# Designing a minibinder against a Crocosphaera pentapeptide repeat-containing protein

Target sequence: MLKLRLRELKQRYALGARNFTYADLSDLDLSGLNLENVNFEGTNLQNSNLQGTNLEKANLKGANLTNCNLYRANFYQADLSYGNLIYSNLKEANFHCTLIKNACLDYGCLERTDFSEAYLRNVSVEGTHFIRTDLTDSTLIDVNLSRAYLSSIYYTKLTKLYNCFQPEIISDDFFDNMSKHIKSGL

Starting binder: GLRYRIEVKKLPDDDDDDPDTVKFLVTITVEDDDGNEEEIEYILELPAPQKSEQTANIIAFIVAVKNN

Folding the sequences together gives this model.
């Protein structure tokens, strides 16, 4: 896997190249670039600055995005399945309509991150901070939220959660008997 | 349609409270298509030695989505 220089990436993309699979793009400042429709499958982006980068419809399957600055990055309709985003700053990032399967978001910051209409399955979120995170119309399957920090989550009646809580001390019938634990202040 | 935001806050202990539980205020803000907001509040009680505000946030969110 050869280290790709920023200037070479920009020149090739401007000439219409889109295939950068398995490239080494680590430790680069890619901030603000337009990289829509890029194929970054298996790409090493570790420690890179992707602030405000446009990755709309990008193929990021198996990409290494550990310790990235993804503040306000645009992943609209991207595929991050098998991605590694451990320690990444995703504050205000756009994951609208994103596909994320078998990925790791551990120790990430999702403050004001837009996951509306996203599909998340088997995604690790240990130590991940969901603060004012938008889960409008999203589907989360096998995302163990009990290992994350949640505050001020947005959702709708179309938001779906399947197998997203595994309490060690709360019985299996807890959710069926919630009236014992809820006192309305209406 | 309607969009919801859920918030949870731990309440202080009360001398009359069951010492085996901790109380949380759950606030659900309901926003309509015009941006008008209303709040619904209720008390969530969880078993001690429980549960951080973190756990209460998760439980309240899952319950709110399931009851939607």
């Amino acid at each position: 896997m050869l280290k790709l220089r920023l200037r070479e990436l920009k020149q090739r993309y401007a000439l219409g190249a889109r295939n950068f699979t398995y490239a080494d793009l680590s430790d680069l400042d890619l901030s603000g670039l337009n990289l829509e429709n890029v194929n970054f499958e298996g790409t090493n982006l570790q420690n890179s600055n992707l602030q405000g980068t446009n990755l709309e419809k990008a193929n990021l399957k198996g990409a290494n995005l550990t310790n990235c600055n993804l503040y306000r990055a645009n992943f609209y309709q991207a595929d991050l399945s098998y991605g590694n985003l451990i320690y990444s700053n995703l504050k205000e990032a756009n994951f609208h309509c994103t596909l994320i399967k078998n990925a790791c978001l551990d120790y990430g910051c999702l403050e004001r991150t837009d996951f509306s209409e996203a599909y998340l399955r088997n995604v690790s979120v240990e130590g991940t901070h969901f603060i004012r995170t938008d889960l409008t119309d999203s589907t989360l399957i096998d995302v163990n939220l009990s290992r994350a920090y949640l505050s001020s989550i947005y959702y709708t009646k179309l938001t779906k959660l399947y197998n997203c809580f595994q309490p060690e001390i709360i019985s299996d019938d807890f959710f069926d008997n919630m009236s014992k634990h809820i006192k309305s202040g209406l | 349609g309607l969009r919801y935001r859920i918030e949870v806050k731990k309440l202080p202990d009360d001398d009359d409270d069951d010492p085996d539980t901790v109380k949380f205020l759950v606030t659900i803000t309901v926003e309509d298509d015009d941006g008008n907001e209303e709040e619904i509040e209720y008390i969530l009680e969880l078993p001690a030695p429980q549960k951080s505000e973190q756990t209460a946030n998760i439980i309240a969110f899952i319950v709110a989505v399931k009851n939607n």

All structures and outcomes described here are computed predictions, and none is an experimental measurement.

## The binder's strands and their surroundings

In the binder's first strand, R5 lies against target S152 and Y154 and hydrogen-bonds to Y154. What does R5F do?

Predicted affinity is essentially unchanged, so the starting design remains the current lead. F5 touches the same residues and target R132, without the hydrogen bond. Binder I6 trades its backbone bond to target S152 for contact with I153. Neither lost bond appears indispensable.

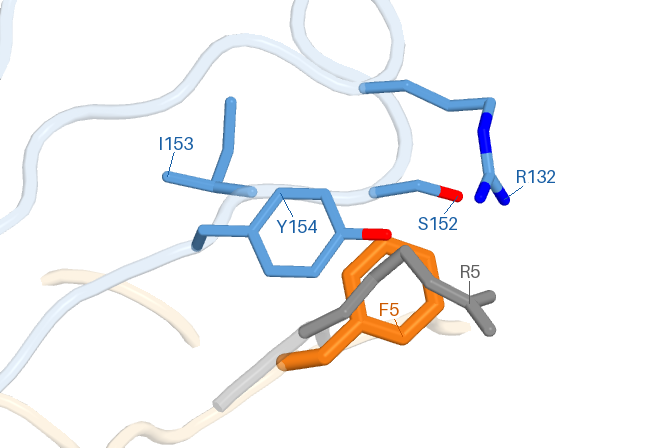
R5F near target R132, S152, I153 and Y154, with the old side chain gray, the new one orange and target residues blue. Each close-up shows one of several predicted models, with close polar atoms joined by dashes; the description keeps to bonds found in a majority of the models.

Binder E41, in the third strand, has no consistent contact with the target. How does the shorter acid of E41D fare?

This candidate is expected to bind about as well, and is not kept. D41 only grazes target S184 and G185, probably too lightly to matter.

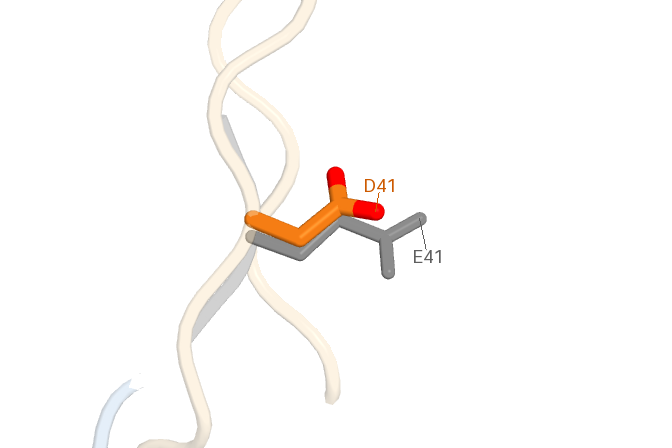
E41D, with no target residue close enough to be drawn.

Binder R3 forms a salt bridge with target D134 and touches Y154 and T156. I6 pairs its backbone with target S152 and I153 and rests on Y155, while V63 in the helix meets target F175 and M178. What follows from R3F/I6V/V63A?

The combination is expected to reduce affinity sharply and is dropped. No reliable bound structure emerges. Losing a charge pair while shrinking hydrophobic side chains could weaken both strand and helix, but no substitution can be singled out.

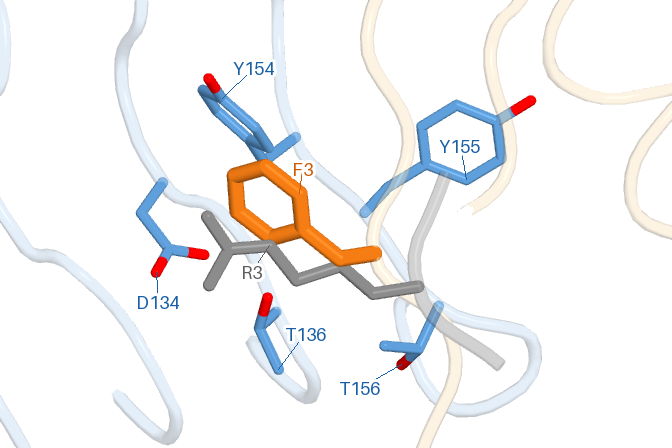
R3F, overlaid on the earlier design's pose, near target D134, T136, Y154, Y155 and T156.

What if I6S alone replaces the binder side chain resting on target Y155?

Affinity is expected to fall, and I6 stays. S6 hydrogen-bonds to Y155 and keeps the backbone bond to S152, but loses the one to I153. Binder E7 gains a hydrogen bond to target S152, and E45 a salt bridge with target K183. These polar gains apparently cannot replace hydrophobic packing and fuller strand pairing.

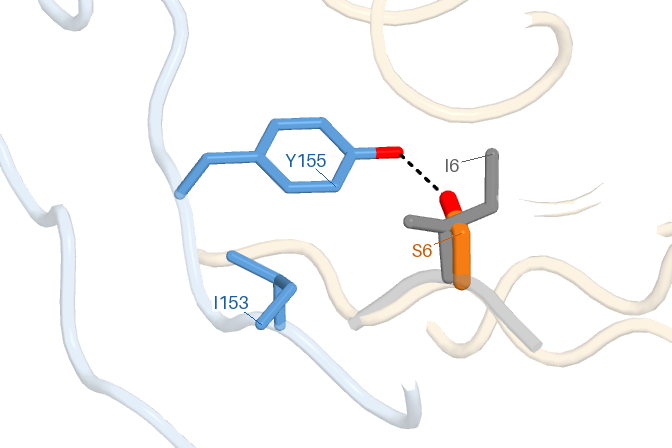
I6S beside target I153 and Y155.

## The helix and its flanking loops

Binder I58 sits in the helix against target L145, S146, L150 and F165. Does its isomer, in I58L, behave differently?

It is expected to enhance affinity, and becomes the current lead. L58 keeps L145 and S146 and meets I169 in place of L150 and F165. Binder I62 gains target I170 and K66 gains F175, though I59 leaves F165. Leucine branches farther from the backbone and generally suits helices better, which may help it settle here.

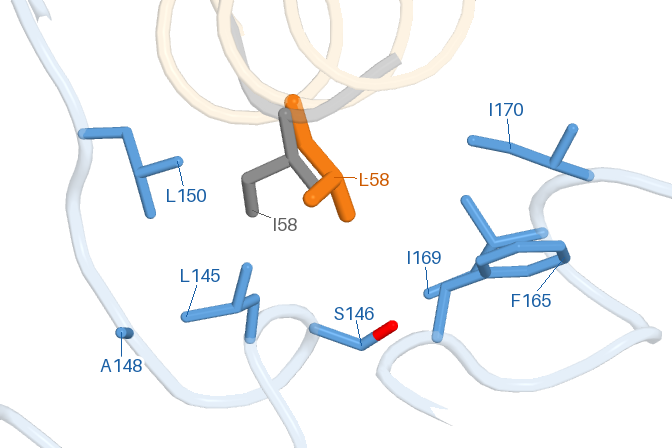
I58L among target L145, S146, L150, F165, I169 and I170.

Binder K51, in the loop before the helix, has no lasting target contact, whereas L58 touches L145, S146 and I169. What happens with K51R/L58G?

A large loss of affinity is predicted, and the candidate is set aside. Its position on the target cannot be modelled with confidence. Glycine removes the hydrophobic side chain and tends to destabilize helices, making it the likelier cause, although it is not tested alone.

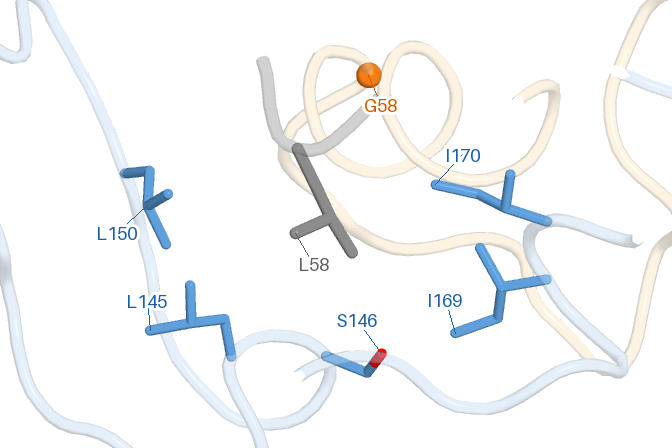
L58G, overlaid on the earlier design's pose, near target L145, S146, L150, I169 and I170.

Binder Q54 hydrogen-bonds to the backbone of target A148 and touches Y149. At the binder's C-terminus, N68 bonds to the backbone of target T156 and touches K157. What is the effect of Q54K/N68S?

Together they are expected to enhance affinity, and both enter the current lead. K54 stays against Y149 and S68 against K157, but both hydrogen bonds disappear. Binder L46 gains target F174, while the recent I62–I170 and K66–F175 contacts lapse. The contacts do not readily explain the gain.

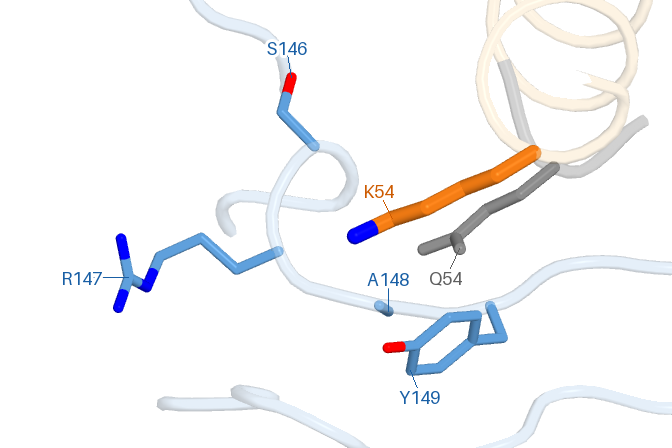
Q54K beside target S146, R147, A148 and Y149.

Binder L58 now rests on target L145 and S146, and S68 on K157. How does L58K/S68A compare?

This pair is expected to reduce affinity greatly and is not carried forward. K58 bonds to the backbone of S146 and touches F165, but it and binder F61 both lose L145. A68 adds target Y155, and binder I40 and V63 gain target L186 and I182, respectively. Placing a charge in a hydrophobic patch is a plausible cause, though A68 may contribute.

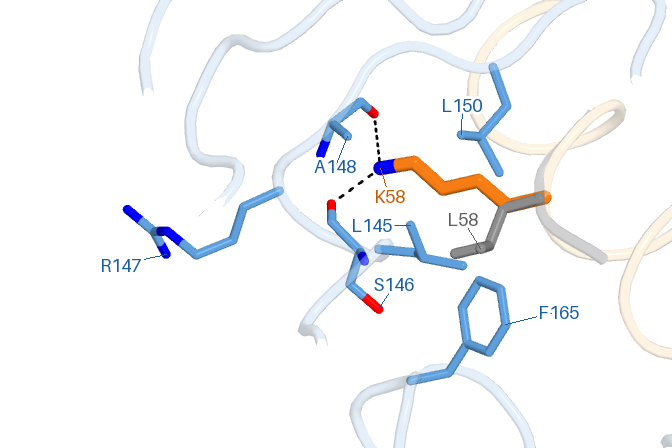
L58K among target L145, S146, R147, A148, L150 and F165.

The binder's loop residues K51 and S52 make no regular target contact, and K66 in the helix just brushes target F175. What comes of K51Y/S52D/K66R?

An improvement in affinity is expected, making this the current lead. R66 lies against F175, Y51 skims I169, and D52 makes no stable contact. Binder I43 gains target K183 and E45 a backbone hydrogen bond with H181, while Q50 loses its bond to I169. Arginine's flat guanidinium group may suit the aromatic ring, but its share of the gain is unknown.

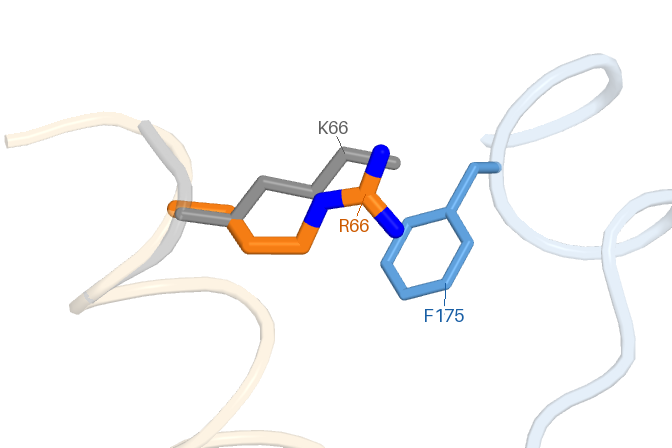
K66R next to target F175.

## Around target Y155 and F175

Binder F61 reaches from the helix into a pocket of target L135, L145, L150, I153, Y155 and L161. What does F61I do there?

The substitution is expected to reduce affinity, so F61 is retained. I61 reaches only L150 and I153. Binder Y51, L58 and V65 pick up target I169, F165 and T159, respectively, while I43 loses K183. Hydrophobicity alone seems insufficient, since the pocket probably needs the ring's size and reach.

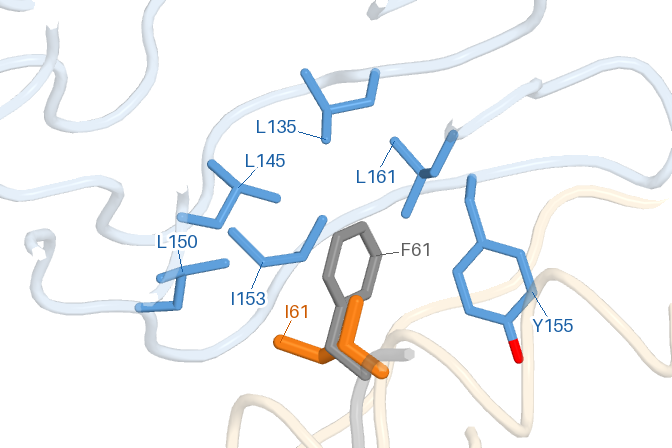
F61I among target L135, L145, L150, I153, Y155 and L161.

In the binder's third strand, L44 touches target H181, while the terminal S68 touches K157. How does L44H/S68Q turn out?

Weaker binding is predicted, and the current lead stands. The binder shifts, bringing H44 against target D173, F174 and N177. Q68 touches Y155 and K157 and bonds to the backbone of T156 and K157. However, binder Y42 moves from target I182 to H181, and I43 loses its packing and backbone pairing with K183. Disrupted strand pairing may outweigh the new bonds, with neither substitution isolated as the cause.

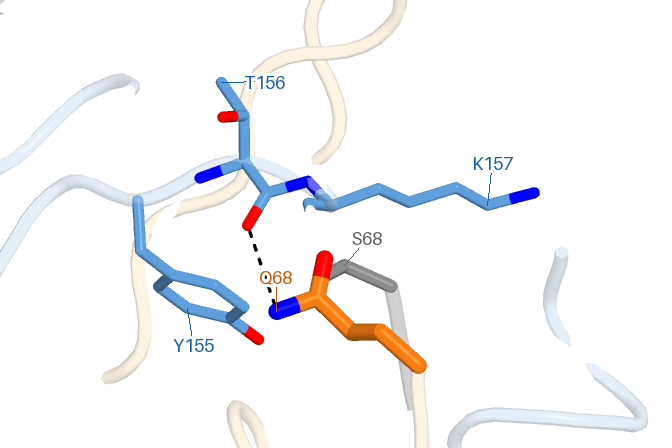
S68Q beside target Y155, T156 and K157.

Binder F24, in the second strand, has no persistent target contact, and V63 meets target F175 and M178. What about F24Y/V63Y?

This candidate is expected to enhance affinity and takes over as the current lead. Y24 still makes no steady contact, while Y63 keeps F175 and M178 and extends to I182. Binder Y51, T55 and I59 gain target F174, I170 and M178, respectively. Fuller coverage of this hydrophobic surface is a likely reason, though Y24 could act through the binder's fold.

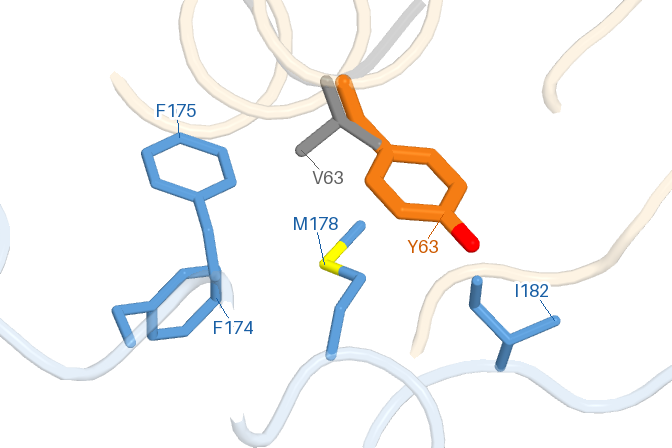
V63Y among target F174, F175, M178 and I182.

## The helix and the first strand

Near the start of the binder's helix, K54 touches target Y149 and T55 touches I170. Does K54N/T55I make a difference?

Little change in affinity is expected, and neither substitution is adopted. N54 keeps Y149 and restores the hydrogen bond to the backbone of A148, while I55 touches both I169 and I170. The added contacts may be worth little, or the substitutions may offset each other.

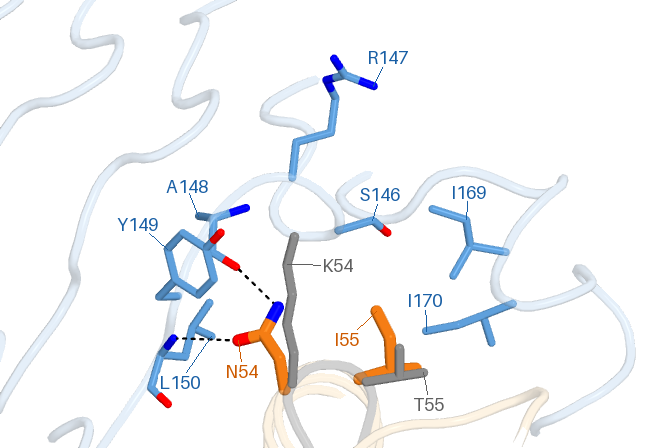
K54N/T55I near target S146, A148, Y149, L150, I169 and I170.

Binder I6 pairs with target S152 and I153 and leans on Y155, while Y63 covers target F175, M178 and I182. What results from I6R/Y63S?

The pair is expected to reduce affinity severely and is discarded. The prediction yields no dependable complex. Arginine brings charge to a hydrophobic contact and serine removes a broad ring, so either or both could be responsible.

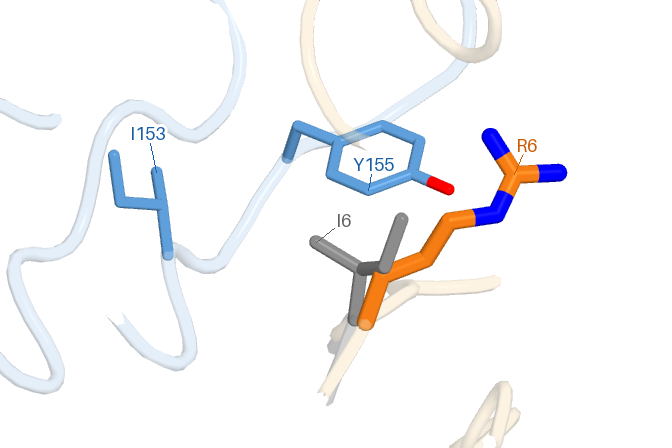
I6R beside target I153 and Y155.

Binder Y4 pairs its backbone with target Y155 and lies against Y155 and T156. What does removing its hydroxyl with Y4F do?

Affinity is expected to hold about steady, leaving the current lead in place. F4 preserves these contacts, although binder L25 loses target L186. The hydroxyl appears dispensable.

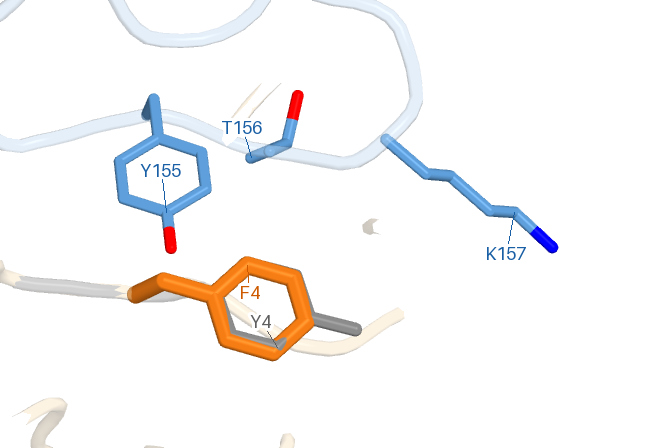
Y4F beside target Y155, T156 and K157.

## The complete interface

The best design carries F24Y/K51Y/S52D/Q54K/I58L/V63Y/K66R/N68S. It is expected to have much greater affinity than the starting binder, and its interface is predicted with confidence.

Final binder: GLRYRIEVKKLPDDDDDDPDTVKYLVTITVEDDDGNEEEIEYILELPAPQYDEKTANLIAFIYAVRNS

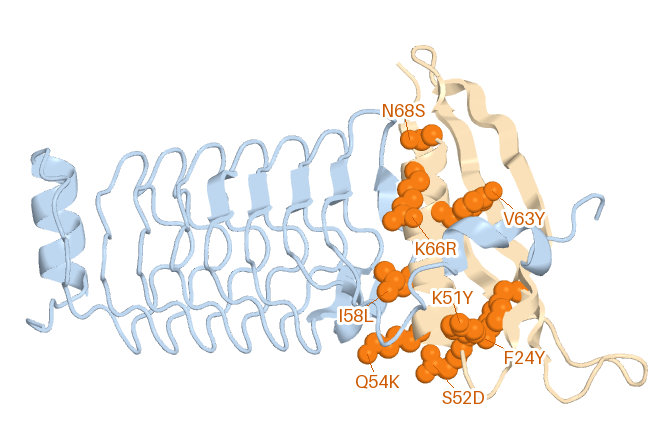
The final complex, with the target pale blue, the binder pale orange and side chains that differ from the start shown as orange spheres.

The predictions favor a hydrophobic helix face supported by strand pairing. On the binder's helix, they prefer phenylalanine at 61 for the pocket around target L150, I153 and Y155, and leucine at 58 against L145. I59 and I62 extend this face. Y63 against target F175, M178 and I182, and R66 against F175, also appear suitable, though each arrives with other substitutions.

In the binder's strands, the predictions favor isoleucine at 6 against target Y155 and intact backbone pairing, through 4 and 6 with target S152, I153 and Y155, and through 43 and 45 with target K183 and H181. The best design also retains L44 and the salt bridge from R3 to target D134. Either tyrosine or phenylalanine serves at 4, and positions 5 and 41 tolerate the alternatives tried.

The predictions argue against a smaller side chain at 61 or a small polar one at 6. Less directly, they disfavor glycine or lysine at 58, arginine at 6 and small residues at 63. They give little reason to trade hydrophobic packing or strand pairing for extra side-chain hydrogen bonds.